Changes to a minibinder against an MPN domain-containing protein

The target is an MPN domain-containing protein from Candidatus Schekmanbacteria.

Target sequence: MLEIPKKIFEEMIEHLRSEFPFEGCGVLAGKRNKVEKLIRLTNTKKSPTAYLADPFEQLNMLKEIEREQIEMLAIYHSHPNNEAYPSMEDIEKAFYNEQLYLIVSFLDKKNPVARIFSIVNREISEEKFKVF

Starting binder sequence: MSKEKEYNESLKQEEGVEPFVVPIDGELYTEEQLEEFIEQFLDFLKKRLKRKLRKSKGKKKKAKGKVVVAVWNIDPETGEPSLDRERKVKVVVK

Computed backbone of the complex, before any changes:
Amino acid sequence: MLEIPKKIFEEMIEHLRSEFPFEGCGVLAGKRNKVEKLIRLTNTKKSPTAYLADPFEQLNMLKEIEREQIEMLAIYHSHPNNEAYPSMEDIEKAFYNEQLYLIVSFLDKKNPVARIFSIVNREISEEKFKVF
Amino acid sequence: MSKEKEYNESLKQEEGVEPFVVPIDGELYTEEQLEEFIEQFLDFLKKRLKRKLRKSKGKKKKAKGKVVVAVWNIDPETGEPSLDRERKVKVVVK
């Protein structure tokens, strides 16, 4: 079960809110199941319904987590005007990279909803996380 | 299973390589920028593999591994993948 410090979770929400009305994206990194760091990425699509992280920023993220001896624990992104559930495009991207995917919905802008999923061979499995 | 997924599975079998895919919008990048990314990514992967091999070789005098970067084009109309290019580099640590 992924454990996210409250400060990092709030920073993630702030980042995603600042990208509205576009999808925002980034990475939660840390050790084992504990998140230690949030890494913001730029959505090159600038779209309310899709994201594609900047490839050079992804490479720099990989270098950063390697240098700090931490690992990618989840990829996060937002749905500005849809529920917090994987879209067909999200499933297609996950087909090539097996990760935990944290999705934040801003359907209710005041009360965003965050859910986390494992997507393996196009099969969606909702998982749990906690904020501490 | 798609062609690129089958390709990635064959690489796992050969070297125990874990694939990591970076999607790139080809309309946003020139050929020169793509080549620059490939070189930087290859360099990062080589360095990471060297570090991993040094940790795992123990008392052995040498350890070997391989790094592969493959670029696939996805047809924007059909979604069909085709292999565009591939870079393979052997890594040896003493």
């Amino acid at each position: 079960m992924l454990e996210i410090p409250k400060k990092i979770f709030e920073e993630m929400i702030e980042h995603l809110r600042s990208e509205f009305p576009f999808e925002g994206c980034g990475v939660l990194a840390g050790k084992r199941n504990k998140v230690e760091k949030l890494i913001r990425l730029t959505n090159t699509k600038k779209s309310p319904t899709a994201y594609l992280a900047d490839p050079f920023e992804q490479l720099n993220m990989l270098k950063e987590i390697e240098r700090e001896q931490i690992e990618m624990l989840a990829i996060y992104h937002s749905h500005p005007n849809n529920e917090a559930y994987p879209s067909m495009e999200d499933i297609e991207k996950a087909f090539y990279n097996e990760q935990l995917y944290l999705i934040v919905s801003f359907l209710d802008k005041k009360n965003p909803v965050a859910r986390i999923f494992s997507i393996v061979n196009r099969e969606i499995s909702e998982e749990k996380f906690k904020v501490f | 299973m798609s062609k690129e997924k089958e390709y990635n599975e064959s690489l796992k079998q050969e070297e125990g390589v874990e694939p990591f895919v970076v999607p790139i919008d080809g309309e946003l990048y020139t050929e020169e920028q793509l080549e620059e990314f490939i070189e930087q990514f290859l360099d990062f992967l080589k360095k990471r593999l060297k570090r991993k091999l040094r940790k795992s070789k123990g008392k052995k005098k040498k350890a070997k591994g391989k790094v592969v970067v493959a670029v696939w084009n996805i047809d924007p109309e059909t979604g069909e993948p085709s292999l565009d290019r591939e870079r393979k580099v052997k890594v040896v640590v003493k």

All structures and binding outcomes here are computational predictions, and none comes from an experiment.

The first step made the change E9Q in the binder's first helix, where the glutamate had no steady contact with the target. This was predicted to weaken binding. Q9 found no partner either, and although binder F41 gained a contact with target L62, the contacts do not explain the decline. The starting design remained the parent sequence, meaning the best so far and the basis for the next step.

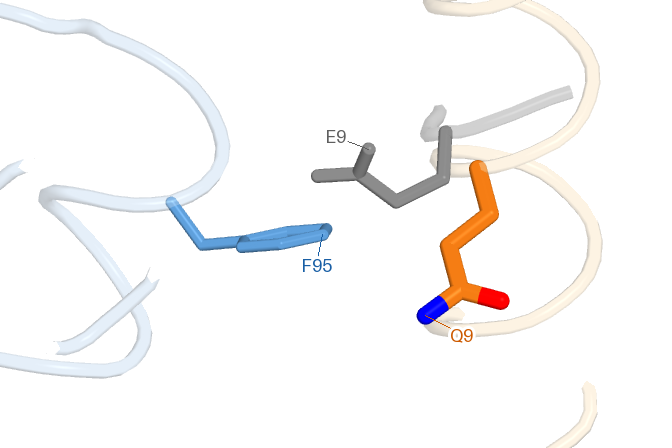
Binder change E9Q near target F95, with the old binder laid onto the new pose, the old side chain gray, the new one orange and target residues blue. Each close-up shows one of several predicted models, with close polar atoms joined by dashes; the text counts only contacts that most of the models share.

The second step combined K5P and V22I. K5, in the first helix, had rested against target F95 and hydrogen-bonded to its backbone and to target N121, while V22, in the first strand, touched target P55. The pair ranked lower and was dropped. I22 still reached P55, but P5 held nothing, and the binder shifted, losing its strand's backbone hydrogen bond to target N97. Proline cannot replace lysine's hydrogen bonds and can disturb a helix, making it the likelier cause.

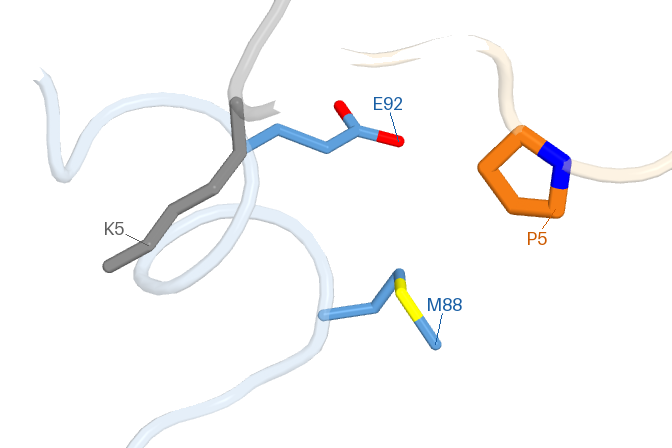
K5P near target M88 and E92, with the old binder laid onto the new pose.

Next came F44W in the binder's second helix, where the phenylalanine lay against target L59, L62, K63 and E66. The predicted effect was negative, and the parent sequence stayed. W44 kept the first three neighbors and hydrogen-bonded to E66, but binder F20 and V21 lost contact with target N97. The larger ring may have gained its hydrogen bond at the expense of the strand's fit.

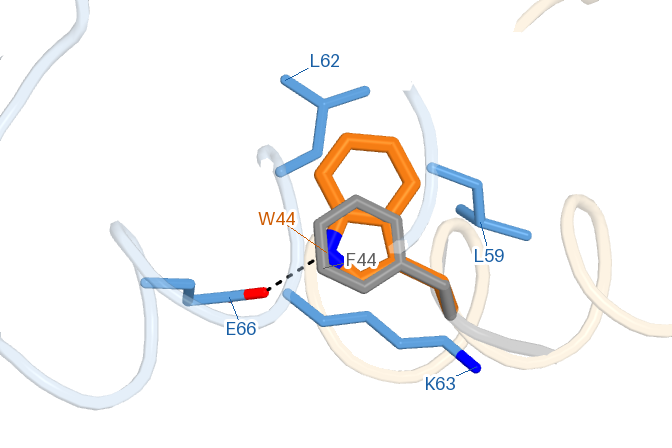
F44W with target L59, L62, K63 and E66.

Step four paired K5R with F44M, replacing the lysine that held target F95 and N121 and the ring that spanned target L59 to E66. By the model, this variant was much less likely to bind, and it was discarded. In a shifted pose, R5 lost the lysine's hydrogen bonds and sat close to the like charge of target R122, while M44 reached only L59 and L62. Repulsion and reduced packing could both have contributed.

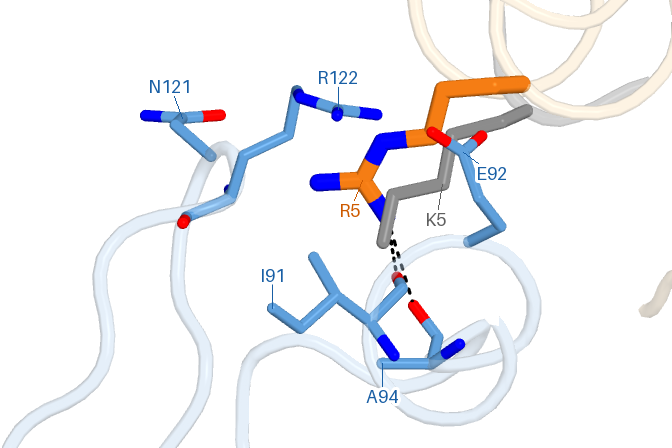
K5R with target I91, E92, A94, N121 and R122, the old binder laid onto the new pose.

In step five, S2E altered a loop serine that grazed target F95 and Y96, and R48Y replaced a second-helix arginine lying against target E66. The variant ranked below the parent sequence and was not kept. E2 had no steady partner, Y48 still touched E66, and the binder moved so that K5 no longer rested on target F95. Removing a positive charge beside a glutamate may have hurt, though the changes cannot be separated.

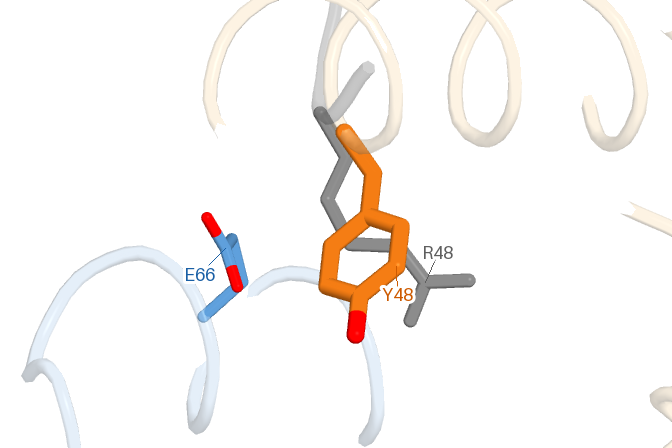
R48Y beside target E66.

Step six brought D25N and F37H. D25, in a loop, only brushed target L52, whereas F37, in the second helix, covered target P55, F56 and L59. Predicted binding weakened sharply, so neither was retained. The model could not place this binder reliably, leaving no contacts to interpret. A smaller, more polar histidine would plausibly suit that hydrophobic patch poorly.

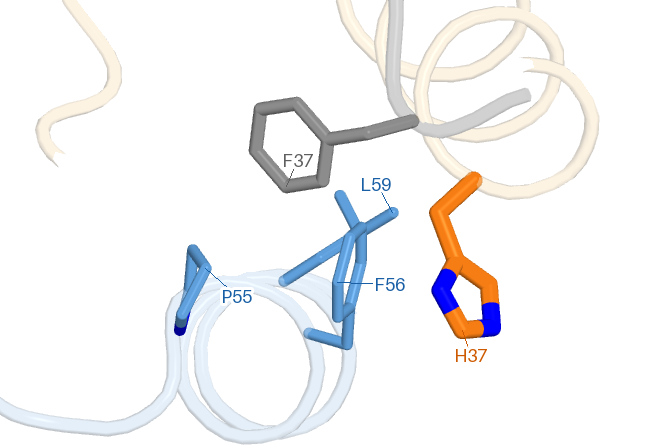
F37H with target P55, F56 and L59.

The seventh step, F37K with F44M, replaced both the ring over target P55, F56 and L59 and the ring over target L59, L62, K63 and E66. It ranked far lower and was set aside. Again no trustworthy pose emerged. Putting a charge against a nonpolar surface while also giving up the other ring probably removed much of the second helix's grip.

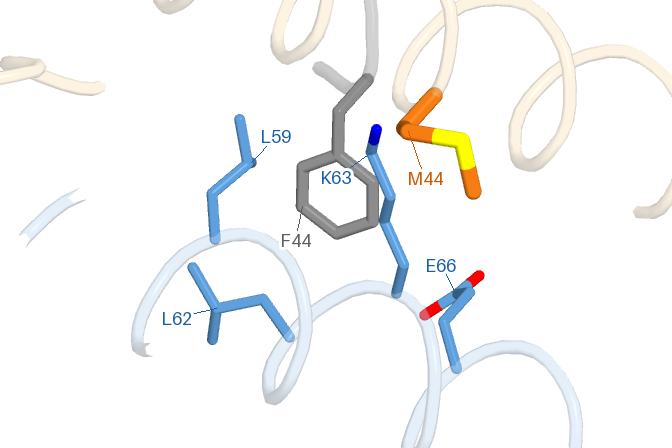
F44M with target L59, L62, K63 and E66, the variant laid onto the earlier design's pose.

Step eight introduced S2D and R51E. S2 lightly touched target F95 and Y96, and R51, in the second helix, formed a salt bridge with target E66. The predicted effect was strongly negative, leaving the parent sequence in place. Neither acid made steady contact, and the shifted binder lost the packing of K5 on target F95. Reversing the charge near E66 may have been unfavorable, but D2 could share the blame.

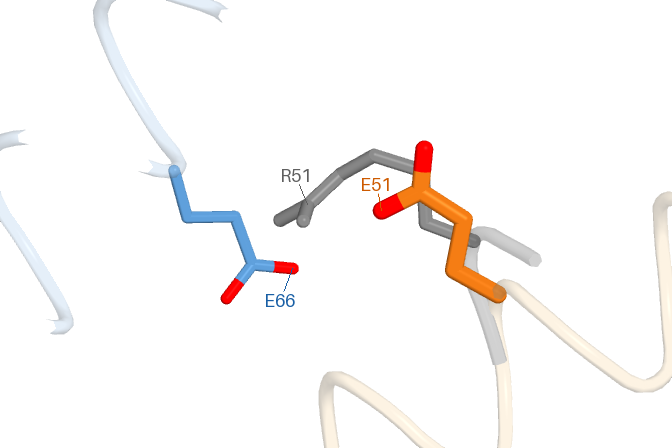
R51E near target E66.

In step nine, E4M replaced a first-helix glutamate resting on target Y96, and R51T replaced the arginine paired with target E66. Together they were predicted to strengthen binding, and this became the parent sequence. T51 made no steady contact, so the salt bridge was evidently dispensable. The binder settled differently, with M4 and N8 against target F95, and S2 and K5 hydrogen-bonded to target E92 and the A94 backbone, respectively. This reseating of the first helix may explain the gain, though neither change can claim it alone.

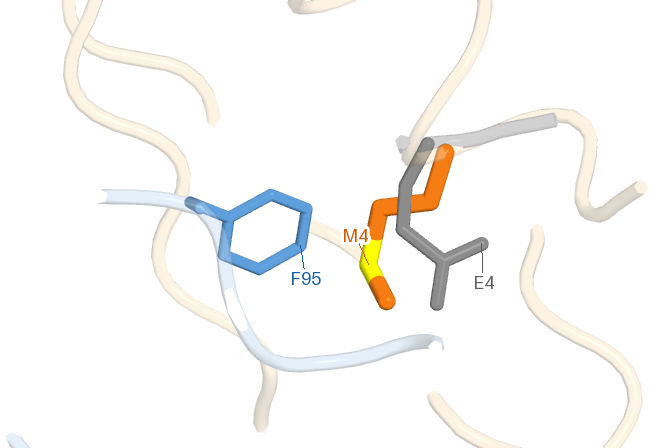
E4M beside target F95, with the old binder laid onto the new pose.

Step ten tried M4E, reversing the change at the residue now touching target F95, along with P19S at a first-strand position without steady target contact. The ranking was essentially unchanged, and the parent sequence was kept. E4 also lay against F95 and added a salt bridge to target K93, while S19 remained unengaged. Methionine therefore seemed inessential, perhaps because glutamate is also long enough to reach the ring.

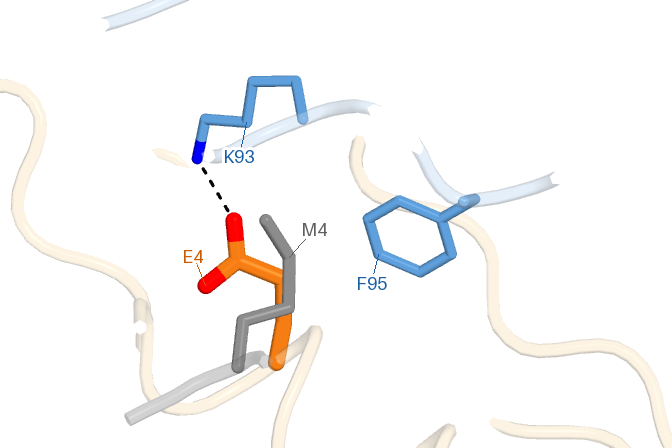
M4E with target K93 and F95.

The eleventh step combined M4D, at the same contact with target F95, and Q33E, at a second-helix residue that skimmed target F56. The model rated this binder far less likely to bind, and it was dropped. E33 still only skimmed F56, but D4 left F95 and sat near the like charge of target E92. The pose shifted, and binder S2, K5 and K12 lost hydrogen bonds. Aspartate may be too short to pack on F95 or reach K93 as glutamate did.

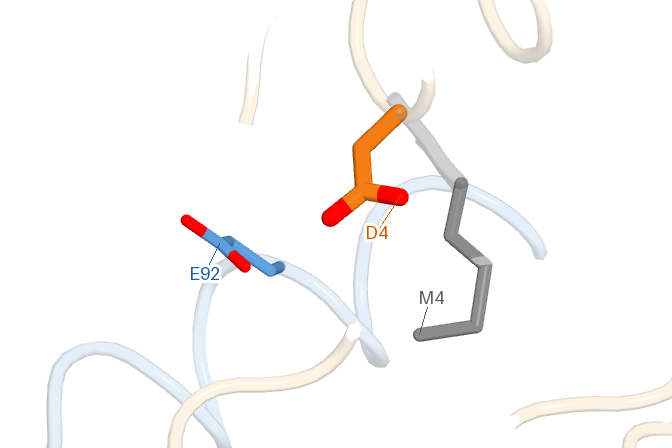
M4D near target E92, with the old binder laid onto the new pose.

Step twelve made K12H and L28K. K12, in the first helix, had hydrogen-bonded to the backbone of target F95, and L28, in a loop, had touched target T44. Predicted binding stayed about level, so neither change was adopted. H12 only grazed target F95 and Y96, whereas K28 kept the T44 contact and hydrogen-bonded to its backbone. The gain and loss may have offset each other.

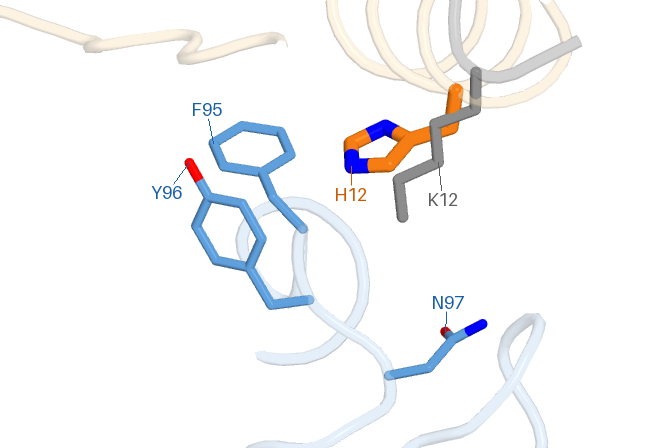
K12H with target F95, Y96 and N97.

Step thirteen was F41W, at a second-helix residue lying on target L59 and L62. It ranked much lower and went no further. W41 kept both leucines and added target Q58, but binder S2, M4 and K5 lost contacts with target E92, F95 and A94. The bulky ring may have prevented the two binder helices from seating well together.

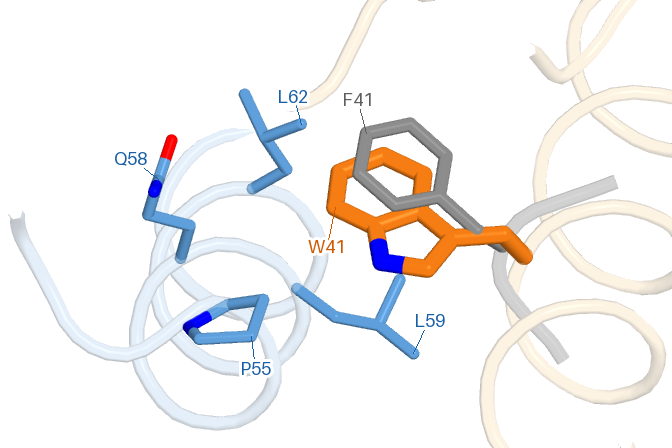
F41W with target P55, Q58, L59 and L62.

In step fourteen, K5Y replaced the lysine bonded to the backbone of target A94, and F37A replaced the ring on target P55 and F56. The pair was predicted to weaken binding greatly and was not carried forward. Y5 made only glancing contact with target F95 and R122, and A37 touched F56 alone. Binder F41 traded target L62 for P55, perhaps moving into the vacated space. Either the lost hydrogen bond or the lost packing could account for the result.

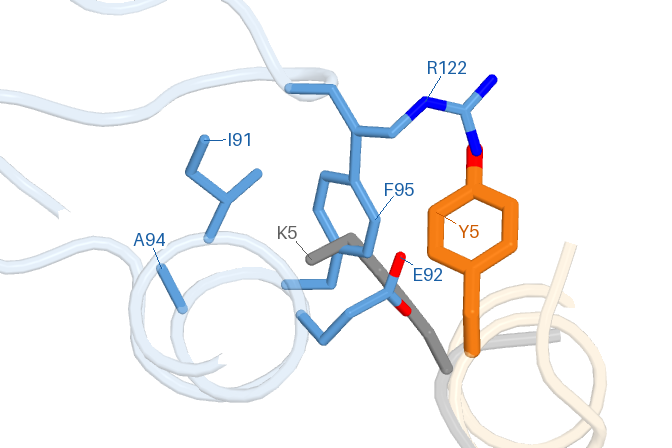
K5Y with target I91, E92, A94, F95 and R122.

Step fifteen made the single change F41M, again at the ring on target L59 and L62. The predicted effect was positive, and the variant became the parent sequence. M41 kept both leucines, and binder F20 gained target Q58. As with tryptophan, binder S2, M4 and K5 lost contacts, so those losses alone cannot explain the earlier decline. More likely, a slim, flexible side chain fits against the leucines better than a ring.

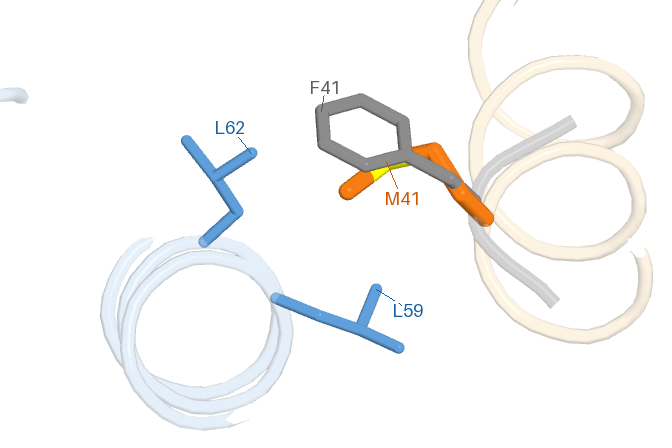
F41M with target L59 and L62.

Step sixteen combined E9Q and P19L. Binder E9 by now touched target F95, while P19 had no steady contact. This variant ranked higher and took over as the parent sequence. Q9 only brushed target N121, and L19 remained unengaged. However, binder S2 and M4 regained target E92 and F95, and K5 bonded to the target I91 backbone and left the like charge of R122. The benefit was probably indirect. Since E9Q alone had ranked lower in the starting design, either P19L or the altered context may have made the difference.

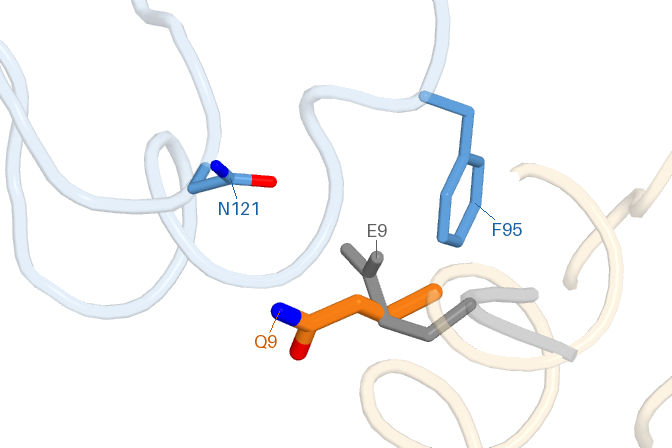
E9Q with target F95 and N121.

Step seventeen tested N8Q in the first helix, where the asparagine lay against target F95. The variant was about as likely to bind, by the model, and the parent sequence stayed. Q8 kept that contact and hydrogen-bonded to the F95 backbone, but binder K12 lost its own bond there and K5 lost target I91 and E92. The longer amide apparently exchanged one set of interactions for another.

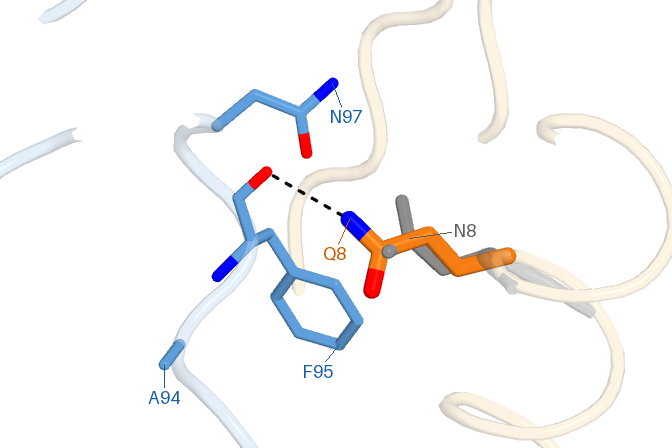
N8Q with target A94, F95 and N97.

The best design came from step sixteen and carried E4M, E9Q, P19L, F41M and R51T. It ranked far higher than the starting design, with a confidently predicted interface.

Final binder sequence: MSKMKEYNQSLKQEEGVELFVVPIDGELYTEEQLEEFIEQMLDFLKKRLKTKLRKSKGKKKKAKGKVVVAVWNIDPETGEPSLDRERKVKVVVK

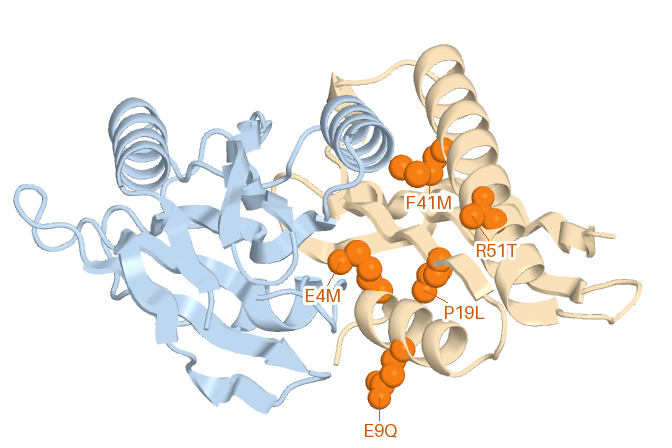
The whole final complex, with the target pale blue, the binder pale orange and side chains that differ from the start as orange spheres.

The predictions favor a binder that covers the target's helical patch of P55, F56, L59 and L62 with well-sized nonpolar side chains: phenylalanine at binder positions 37 and 44 and methionine at 41, supported by F20, V22, I24 and Y29. Tryptophan at 41 or 44 ranked lower, and every variant with a small or polar residue at 37 ranked far lower, although each also carried another change.

Around target F95, the predictions favor a first helix that packs on the ring and hydrogen-bonds to the nearby backbone. Lysine was the preferred residue at binder position 5, with its replacements tested only in pairs, and position 4 accepted methionine or glutamate. A salt bridge from position 51 to target E66 was unnecessary. The results argue against placing acids near target E92 or E66, or arginine near target R122, and against assuming that an added hydrogen bond will improve predicted binding.